# Two Helices on a LuxR-Type Domain: Substitutions in a 74-Residue Minibinder

## The starting complex

The target was an HTH luxR-type domain-containing protein from Nitrobacteraceae. Domains of this type are best known as the DNA-binding parts of bacterial transcription regulators.

Target sequence: MQIPDAEFATARRAIELLWDAVADLAKTTLQSHQMWLDDIESPALTIDENLVVRSMNSGFRRLVGEGVITLDRGTLSGSTPLITTQLRDAVRAAIIPDPNQKNVGSTVLISQEEQRFLFAVIGSIPGNTDPNLALIYVPQFNEETGAQRIALAFGLSWVEARIVRCILRGRCPRAIGLELGFTEETVRTYIKRVMLKVGINRQSEFFVLHSRTFSPFKLRQPGAPYITTSSSM

The starting design was a minibinder of 74 residues.

Starting binder sequence: MSKEEKLEELEKRFKKFLKDFSKKAEKFEDRYEEAEGNEEKREKLLKDFKELLAEFEFTQFKFFLSFFSVLNKR

Folding the sequences together gives this model.
């Protein structure tokens, strides 16, 4: 079977980035949950059946600061009582052992604002020795970051990257033209050119391509200085 | 089972998981294309796909934690 080179290149780069992040996480595995949680870009936390948070990363603290979800004296609650009940039920399901049930994450919609859907996914923690903890993870579908990653992977120009961002936001060619200052015809030409570069045949494939570039782990930026801090006090 | 055999088993399961997601993604692509001109239907399709993406990213994350667990055992 012959698989398109661009699809393999994108998938391979995503796997390599995730594998590098896994290797970095392995260096911190014998430490607290806080250590590897801080390597995760997406909001994440560990929590017990009473919604008392054990560990939380900076991404999740940002959600609390934005008012998407509430933390009061270490206890988590959603923006409504219904969301809080859904979160509690999901955590309890994730904690209760079921030898025949593989952990299938429970999904709770925690925010819907201007078509930005934030889903919390709750499940067990692989390899965890604490039987009373669950993981809450909030993937963020980010069109800006997605367009940048696609542009990097496939060598897209600045204009082409902006076109991709608009596509990921669900805009039609006419709306893209209005936003970017191009005619609809010019936009369609750019889209066709980008599709050829990334090896896809339909615009809907951009959404799937985006999903393959996402990494839950923080990635080292090219050229960023390393800050080495010895801290053991 | 050896570390190498455990890693091979996890890799096979991960590839199957990716294949299963690809089938769901293809269905989304077909429905999204068929809904051209129907903004309300496309918005609902995108919402459903983002929910599928959330489940996908979580499951992918758990696979990497499982790889990690195997790599750190003797």
């Amino acid at each position: 079977m012959q698989i398109p080179d661009a699809e393999f290149a994108t998938a391979r780069r995503a796997i390599e980035l995730l594998w590098d992040a896994v290797a970095d996480l392995a260096k911190t595995t014998l430490q607290s949950h806080q250590m590897w949680l801080d390597d995760i870009e997406s909001p994440a936390l560990t929590i017990d059946e009473n919604l008392v948070v054990r560990s939380m990363n900076s991404g999740f603290r940002r959600l609390v600061g934005e008012g998407v979800i509430t933390l009061d004296r270490g206890t988590l609650s959603g923006s409504t009582p219904l969301i809080t009940t859904q979160l509690r039920d999901a955590v309890r399901a994730a904690i209760i052992p079921d030898p025949n049930q593989k952990n299938v994450g429970s999904t709770v919609l925690i925010s819907q604002e201007e078509q930005r859907f934030l889903f919390a996914v709750i499940g067990s923690i692989p390899g965890n020795t604490d039987p009373n903890l669950a993981l809450i993870y909030v993937p963020q579908f980010n069109e800006e970051t997605g367009a940048q990653r696609i542009a990097l992977a496939f060598g897209l120009s600045w204009v082409e990257a902006r076109i991709v961002r608009c596509i990921l936001r669900g805009r039609c060619p006419r709306a893209i033209g209005l936003e970017l200052g191009f005619t609809e015809e010019t936009v369609r030409t750019y889209i066709k050119r980008v599709m050829l570069k990334v090896g896809i045949n339909r615009q809907s494939e951009f959404f799937v391509l985006h999903s393959r570039t996402f990494s839950p782990f923080k990635l080292r930026q090219p050229g960023a200085p390393y800050i080495t801090t010895s801290s053991s006090m | 089972m050896s570390k190498e055999e455990k890693l091979e088993e996890l890799e096979k399961r991960f590839k199957k998981f990716l294949k299963d997601f690809s089938k769901k993604a293809e269905k989304f692509e077909d429905r999204y294309e068929e809904a051209e001109g129907n903004e309300e239907k496309r918005e609902k399709l995108l919402k459903d796909f983002k929910e599928l993406l959330a489940e996908f990213e979580f499951t992918q994350f758990k696979f990497f934690l499982s790889f990690f667990s195997v790599l750190n055992k003797r």

All structures and all effects on binding described here were computed by a predictive model; none was measured.

In the modelled complex, the binder met the target through two helices. Helix 1 ran along the target's Arg202–Arg212 stretch. There the binder's Glu29 and Asp30 formed salt bridges with target Arg202, Glu33 hydrogen-bonded to target Ser204, and the small Ala25 sat against target Val208. Helix 2 carried most of the greasy contact. Its Phe58 lay among target Gly105, Val121, Gly123, Leu135 and Tyr137, while its Phe61 reached target Trp36, Ile40 and Phe217. Between these regions, binder Phe49 and Leu53 faced target residues that included Phe207, Phe141 and Ser211. Each step below altered one or more binder residues and was compared with the template, meaning the best design up to that point.

## Both helices and the hydrophobic face of helix 2

Let us begin with E29I/K50M/F68Y, a triple substitution touching both binder helices; it was not predicted to change binding to the target. Glu29, on helix 1, had paired with target Arg202 but also lay near the like-charged target Glu205. Ile29 kept contact with both residues and with target Val208, without the charge. On helix 2, Met50 still touched target Phe141 but gave up the salt bridge of Lys50 with target Glu143. Tyr68 hydrogen-bonded to the backbone of target Thr28 and Leu30, where Phe68 had made only nonpolar contacts. Gains and losses may have offset one another, but the combined result cannot show this. The template stayed as it was.

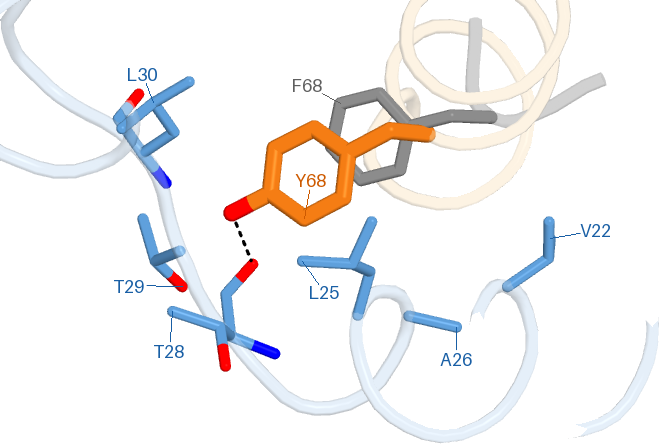
Close-up of F68Y near target Val22, Leu25, Ala26, Thr28, Thr29 and Leu30, with the old side chain in gray, the new one in orange and the target's residues in blue. These views use one predicted model apiece and draw its polar contacts as dashes; the description keeps to bonds found in a majority of the models.

As a result of F61W, on binder helix 2, predicted affinity held. Phe61 had rested against target Trp36, Ile40, Leu135, Tyr137, Pro216 and Phe217. Trp61 kept all of these neighbours except Leu135. One aromatic side chain had replaced another in a largely hydrophobic setting, which probably explains the small effect. Phe61 was retained.

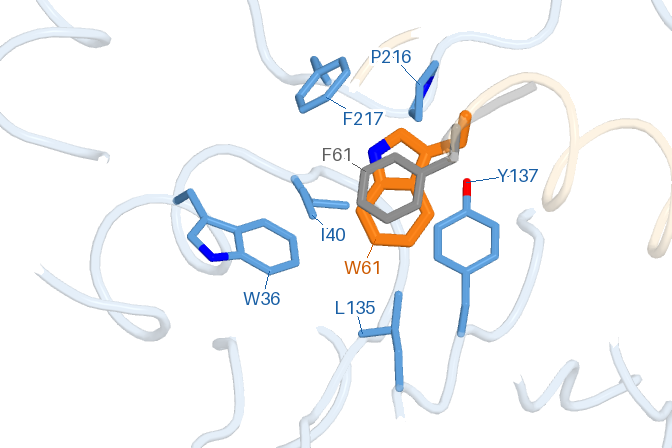
Close-up of F61W with target Trp36, Ile40, Leu135, Tyr137, Pro216 and Phe217.

With L46M, also on helix 2, binding was predicted to hold steady against the template. Leu46 had touched target Phe207, and Met46 did the same. Both side chains are hydrophobic and of similar size, so the swap probably offered the target much the same surface. The template again went forward unchanged.

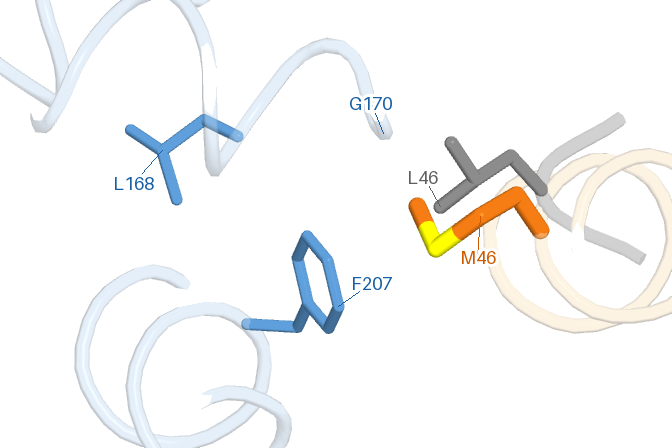
Close-up of L46M with target Leu168, Gly170 and Phe207.

## The middle of helix 2 and the Ser204 edge

The outcome of L53F, in the middle of binder helix 2, was a large predicted gain in binding to the target. Leu53 had reached only target Phe141 and Ser211. Phe53 kept both and added target Pro139, Gln140, His210 and Phe214. The larger aromatic side chain probably filled this part of the interface better, since its new neighbours included both aromatic and nonpolar residues. Phe53 was carried into the template.

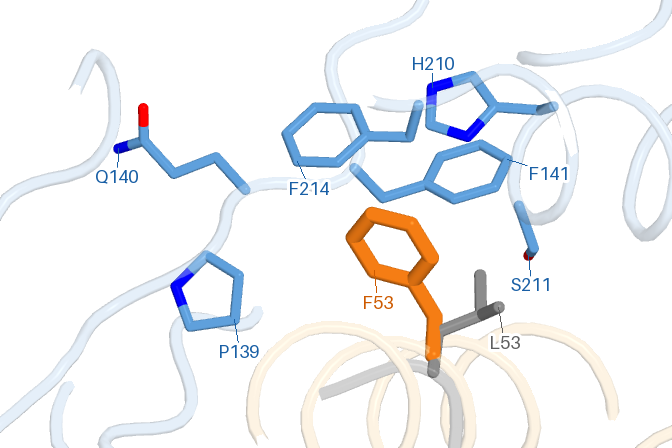
Close-up of L53F with target Pro139, Gln140, Phe141, His210, Ser211 and Phe214.

The next step was E29A, on helix 1, and the variant was predicted to associate more readily with the target than the template did. Glu29 had formed a salt bridge with target Arg202 while lying close to target Glu205, a residue of the same charge. Ala29 lost the salt bridge, although its backbone now hydrogen-bonded to target Ser204. Nearby, binder Glu26 gained a salt bridge with target Arg212 but came close to target Glu7, another like charge. Relief from the repulsion at Glu205 may have contributed. It cannot be the whole account, because Ile29 also removed the charge and brought no net gain, though it was tested alongside two other substitutions and before Phe53 was in place. Ala29 joined the template.

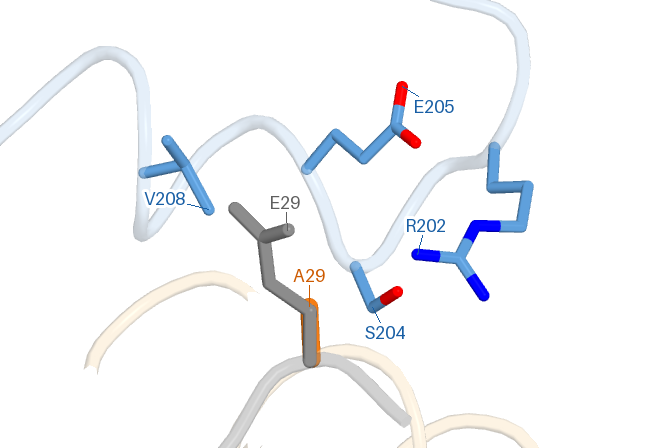
Close-up of E29A with target Arg202, Ser204, Glu205 and Val208.

## Val208, the Phe217 side and Phe141

In silico, A25M on binder helix 1 was expected to lower affinity for the target. Ala25 had touched target Val208; Met25 touched both Val208 and Phe207. The added contact therefore did not translate into better predicted binding. The longer side chain may have been too bulky for a place where alanine fitted, and a contact between binder Phe56 and target Ser211 was lost as well. Ala25 remained.

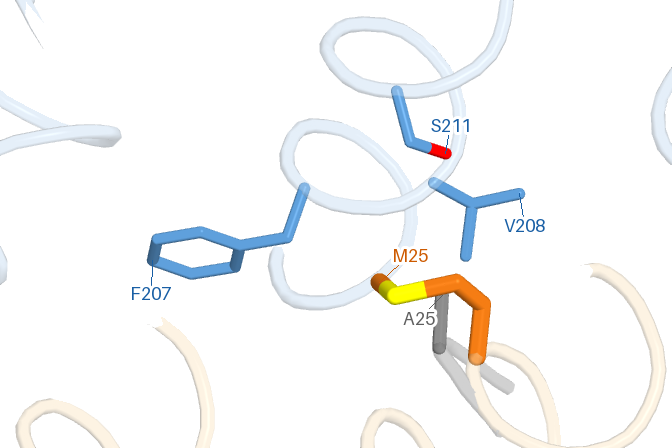
Close-up of A25M with target Phe207, Val208 and Ser211.

F64I, towards the end of binder helix 2, comes next, and it was predicted to make no difference to binding. Phe64 had lain against target Leu18, Val22, Leu25 and Phe217. Ile64 lost Val22 and Leu25, kept Leu18 and Phe217, and gained Pro216. The site stayed hydrophobic, which may be why the smaller, non-aromatic side chain was tolerated. Phe64 stayed in the template.

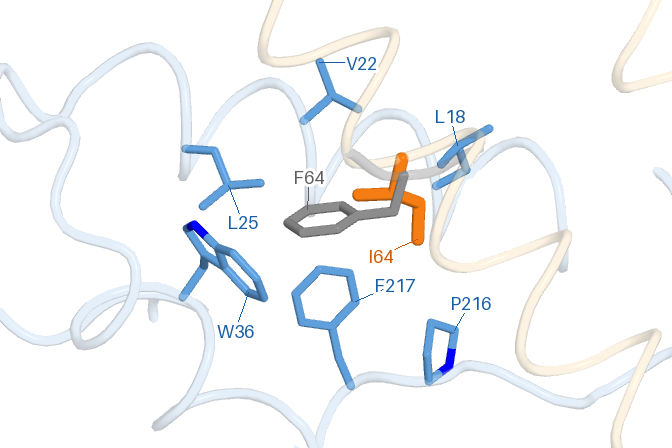
Close-up of F64I with target Leu18, Val22, Leu25, Trp36, Pro216 and Phe217.

As a result of F49N, on binder helix 2, predicted affinity decreased sharply. In the template, Phe49 lay against target Phe141. With Asn49, the model no longer settled on a reliable placement of the binder, so there were no new contacts to compare. The likely reason is polarity: asparagine cannot replace the hydrophobic, aromatic surface that phenylalanine offered to Phe141. Phe49 was kept.

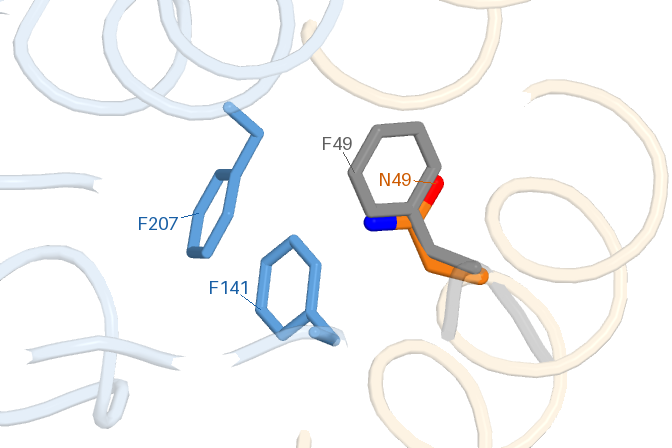
Close-up of F49N with target Phe141 and Phe207.

## The helix 1 flank and Glu143

With F21H/S22Y/K50V, binding was predicted to hold steady against the template. On helix 1, His21 replaced the contact of Phe21 with target Ser211 by a hydrogen bond to the same residue. Tyr22 touched target Ser211 and Arg212, whereas Ser22 had hydrogen-bonded to Arg212. On helix 2, Val50 gave up the salt bridge of Lys50 with target Glu143 but met target Phe117, Phe119 and Phe141. The new hydrophobic contacts may have compensated for the lost charge pair, although the three effects were not separated. None of these substitutions was carried forward.

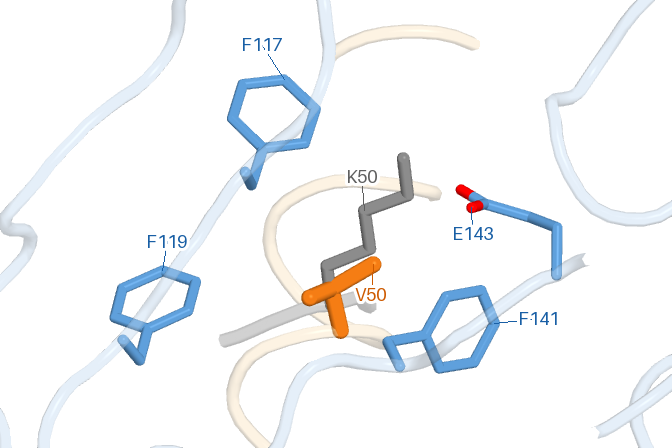
Close-up of K50V with target Phe117, Phe119, Phe141 and Glu143.

The outcome of A25L, back on binder helix 1, was a predicted loss of binding to the target. Leu25 kept the contact of Ala25 with target Val208 and added Ser211. Binder Glu26, however, lost its salt bridge with target Arg212. As with methionine at this position, a larger side chain gained a neighbour yet lowered the prediction, which is consistent with limited room beside Val208. Ala25 again remained.

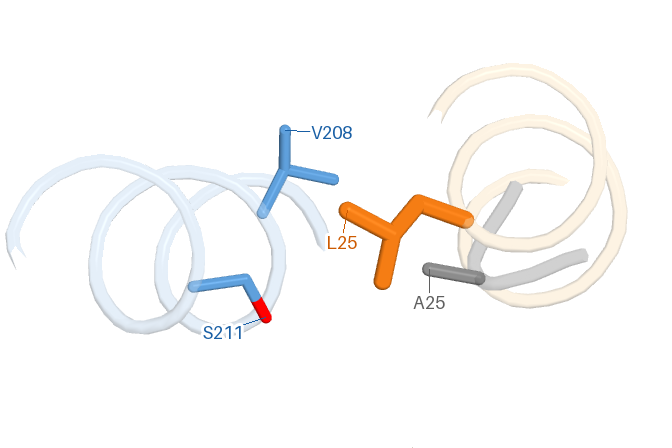
Close-up of A25L with target Val208 and Ser211.

The pair E26Q/F61L altered one residue on each binder helix, and this variant was predicted to associate more readily with the target than the template did. Glu26 had paired with target Arg212 while lying near the like-charged target Glu7; the uncharged Gln26 touched target Gln2 instead. Leu61 lost the contacts of Phe61 with target Trp36 and Leu135, kept Ile40, Tyr137 and Pro216, and met Phe217. Removing the repulsion at Glu7 may have helped, but the share of each substitution is unknown. Both entered the template.

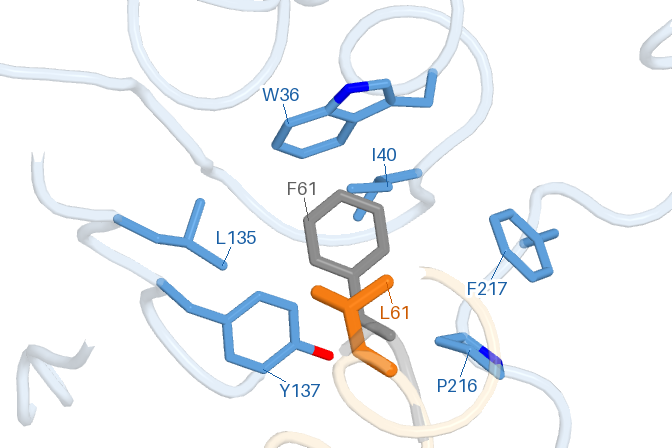
Close-up of F61L with target Trp36, Ile40, Leu135, Tyr137, Pro216 and Phe217.

## The outer contacts and core of helix 2

In silico, Q60K/K62H, both on binder helix 2, was expected to lower affinity for the target. Gln60 had touched target Phe214 and Pro216; the side chain of Lys60 instead hydrogen-bonded to the backbone of target Ser211 and Phe214. His62 kept the hydrogen bond of Lys62 to target Ser124 and its contact with Pro126, and added Val104. Elsewhere, binder Lys50 lost its salt bridge with target Glu143. The contacts do not settle which change was responsible. Gln60 and Lys62 were retained.

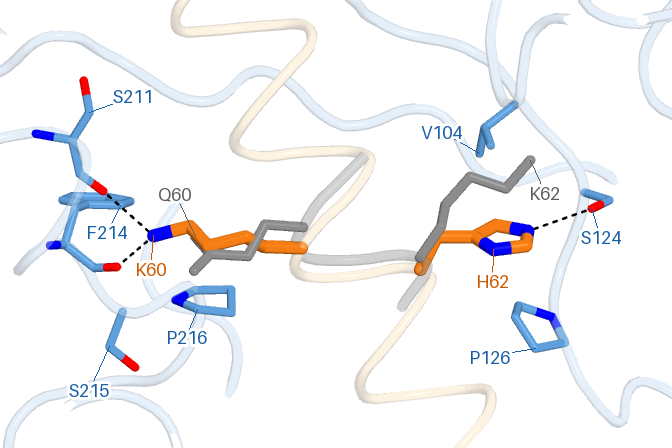
Close-up of K62H and Q60K with target Val104, Ser124, Pro126, Ser211, Phe214, Ser215 and Pro216.

The next step was L18K/E43R/E55Q, with one substitution on binder helix 1 and two on helix 2; it was predicted to help binding to the target. Positions 18 and 43 had no steady contact with the target before or after the change. Glu55 had none in the template either, but the side chain of Gln55 hydrogen-bonded to target Thr107 and to the backbone of target Gly105. Those polar contacts offer a plausible reason for the gain, though contributions from Lys18 and Arg43 cannot be excluded. All three substitutions were carried forward.

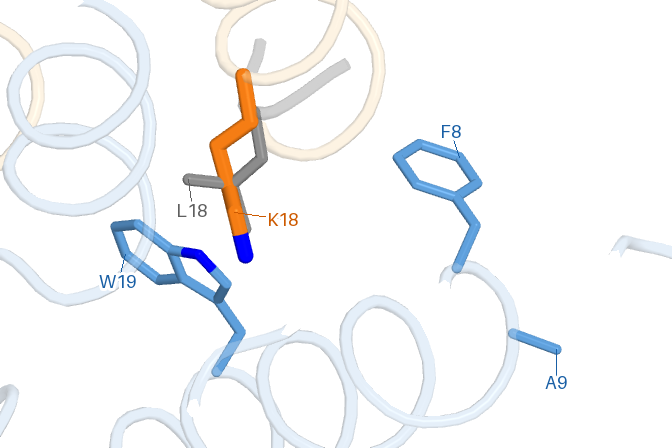
Close-up of L18K with target Phe8, Ala9 and Trp19.

As a result of F58G, on binder helix 2, predicted affinity decreased greatly. Phe58 had lain against target Val104, Gly105, Val121, Ile122, Gly123, Leu135 and Tyr137. Gly58 retained only slight contact with Val121 and Tyr137, and the hydrogen bonds of binder Gln55 disappeared too. Glycine has no side chain to fill the space left by phenylalanine, which probably accounts for much of the loss. Phe58 stayed.

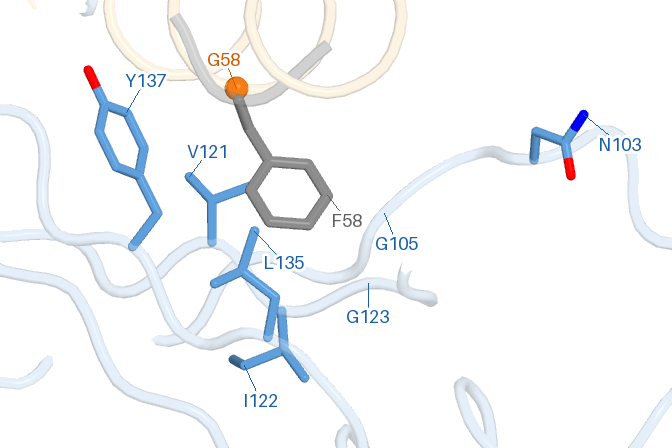
Close-up of F58G with target Asn103, Gly105, Val121, Ile122, Gly123, Leu135 and Tyr137.

With L65M, near the end of binder helix 2, binding was predicted to hold steady against the template. Leu65 had touched target Trp36 and Pro126; Met65 kept both and added Leu135. The two side chains are similar in size and both hydrophobic, so the extra contact apparently counted for little. Leu65 was retained.

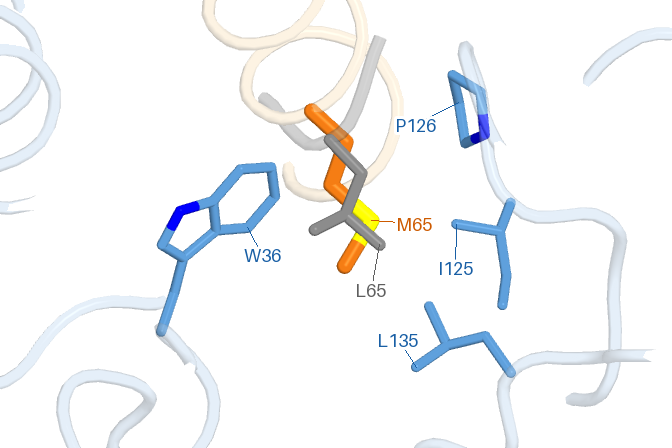
Close-up of L65M with target Trp36, Ile125, Pro126 and Leu135.

## The final design

The best design was therefore the template that carried L53F, E29A, E26Q/F61L and L18K/E43R/E55Q. Its predicted binding was far stronger than that of the starting design, and its interface was modelled with confidence.

Final binder sequence: MSKEEKLEELEKRFKKFKKDFSKKAQKFADRYEEAEGNEEKRRKLLKDFKELFAQFEFTQLKFFLSFFSVLNKR

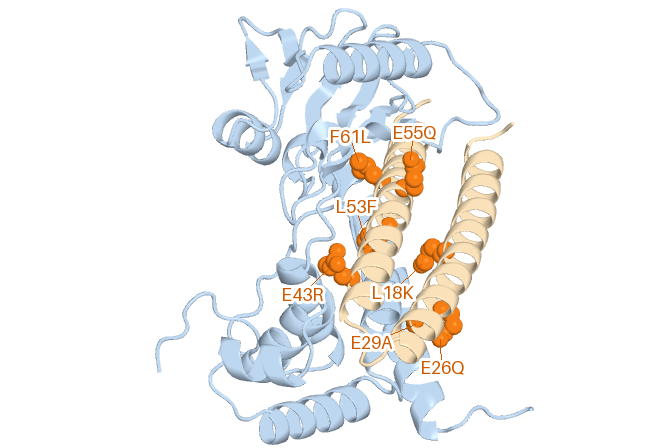
The whole final complex, with the target in pale blue, the binder in pale orange and the side chains that differ from the start shown as orange spheres.

## What this target wants from a binder

The predictions favored a hydrophobic core on binder helix 2. Phenylalanine at position 58 served the target's Val121–Tyr137 surface, and glycine there was very costly. Phenylalanine at position 49 faced target Phe141, where asparagine was equally unwelcome. At position 53, phenylalanine was clearly preferred to leucine, beside target Phe141, His210 and Phe214.

Other hydrophobic positions were more forgiving. Leucine and methionine performed alike at 46 and 65, as did phenylalanine and isoleucine at 64. Position 61 accepted tryptophan without change, while leucine there arrived with a gain it shared with E26Q.

Helix 1 called for restraint. Position 25, beside target Val208, favored alanine over both methionine and leucine, even though each made an additional contact. Alanine was also favored over glutamate at 29. Binder acids near target Glu205 or Glu7 are best treated with caution, although the evidence at position 26 came from a paired change and isoleucine at 29 gave no net gain in combination.

Polar contacts appeared to matter selectively. Glutamine at 55 is a reasonable choice near target Gly105 and Thr107, with the reservation that two other substitutions accompanied it. Keeping glutamine at 60 and lysine at 62 was favored over changing both. The salt bridge from Lys50 to target Glu143 seemed dispensable, since methionine and valine were each tolerated there, but only within triple substitutions. Overall, the predictions favored filling the hydrophobic core, keeping position 25 small, and not taking a higher number of contacts as proof of a better fit.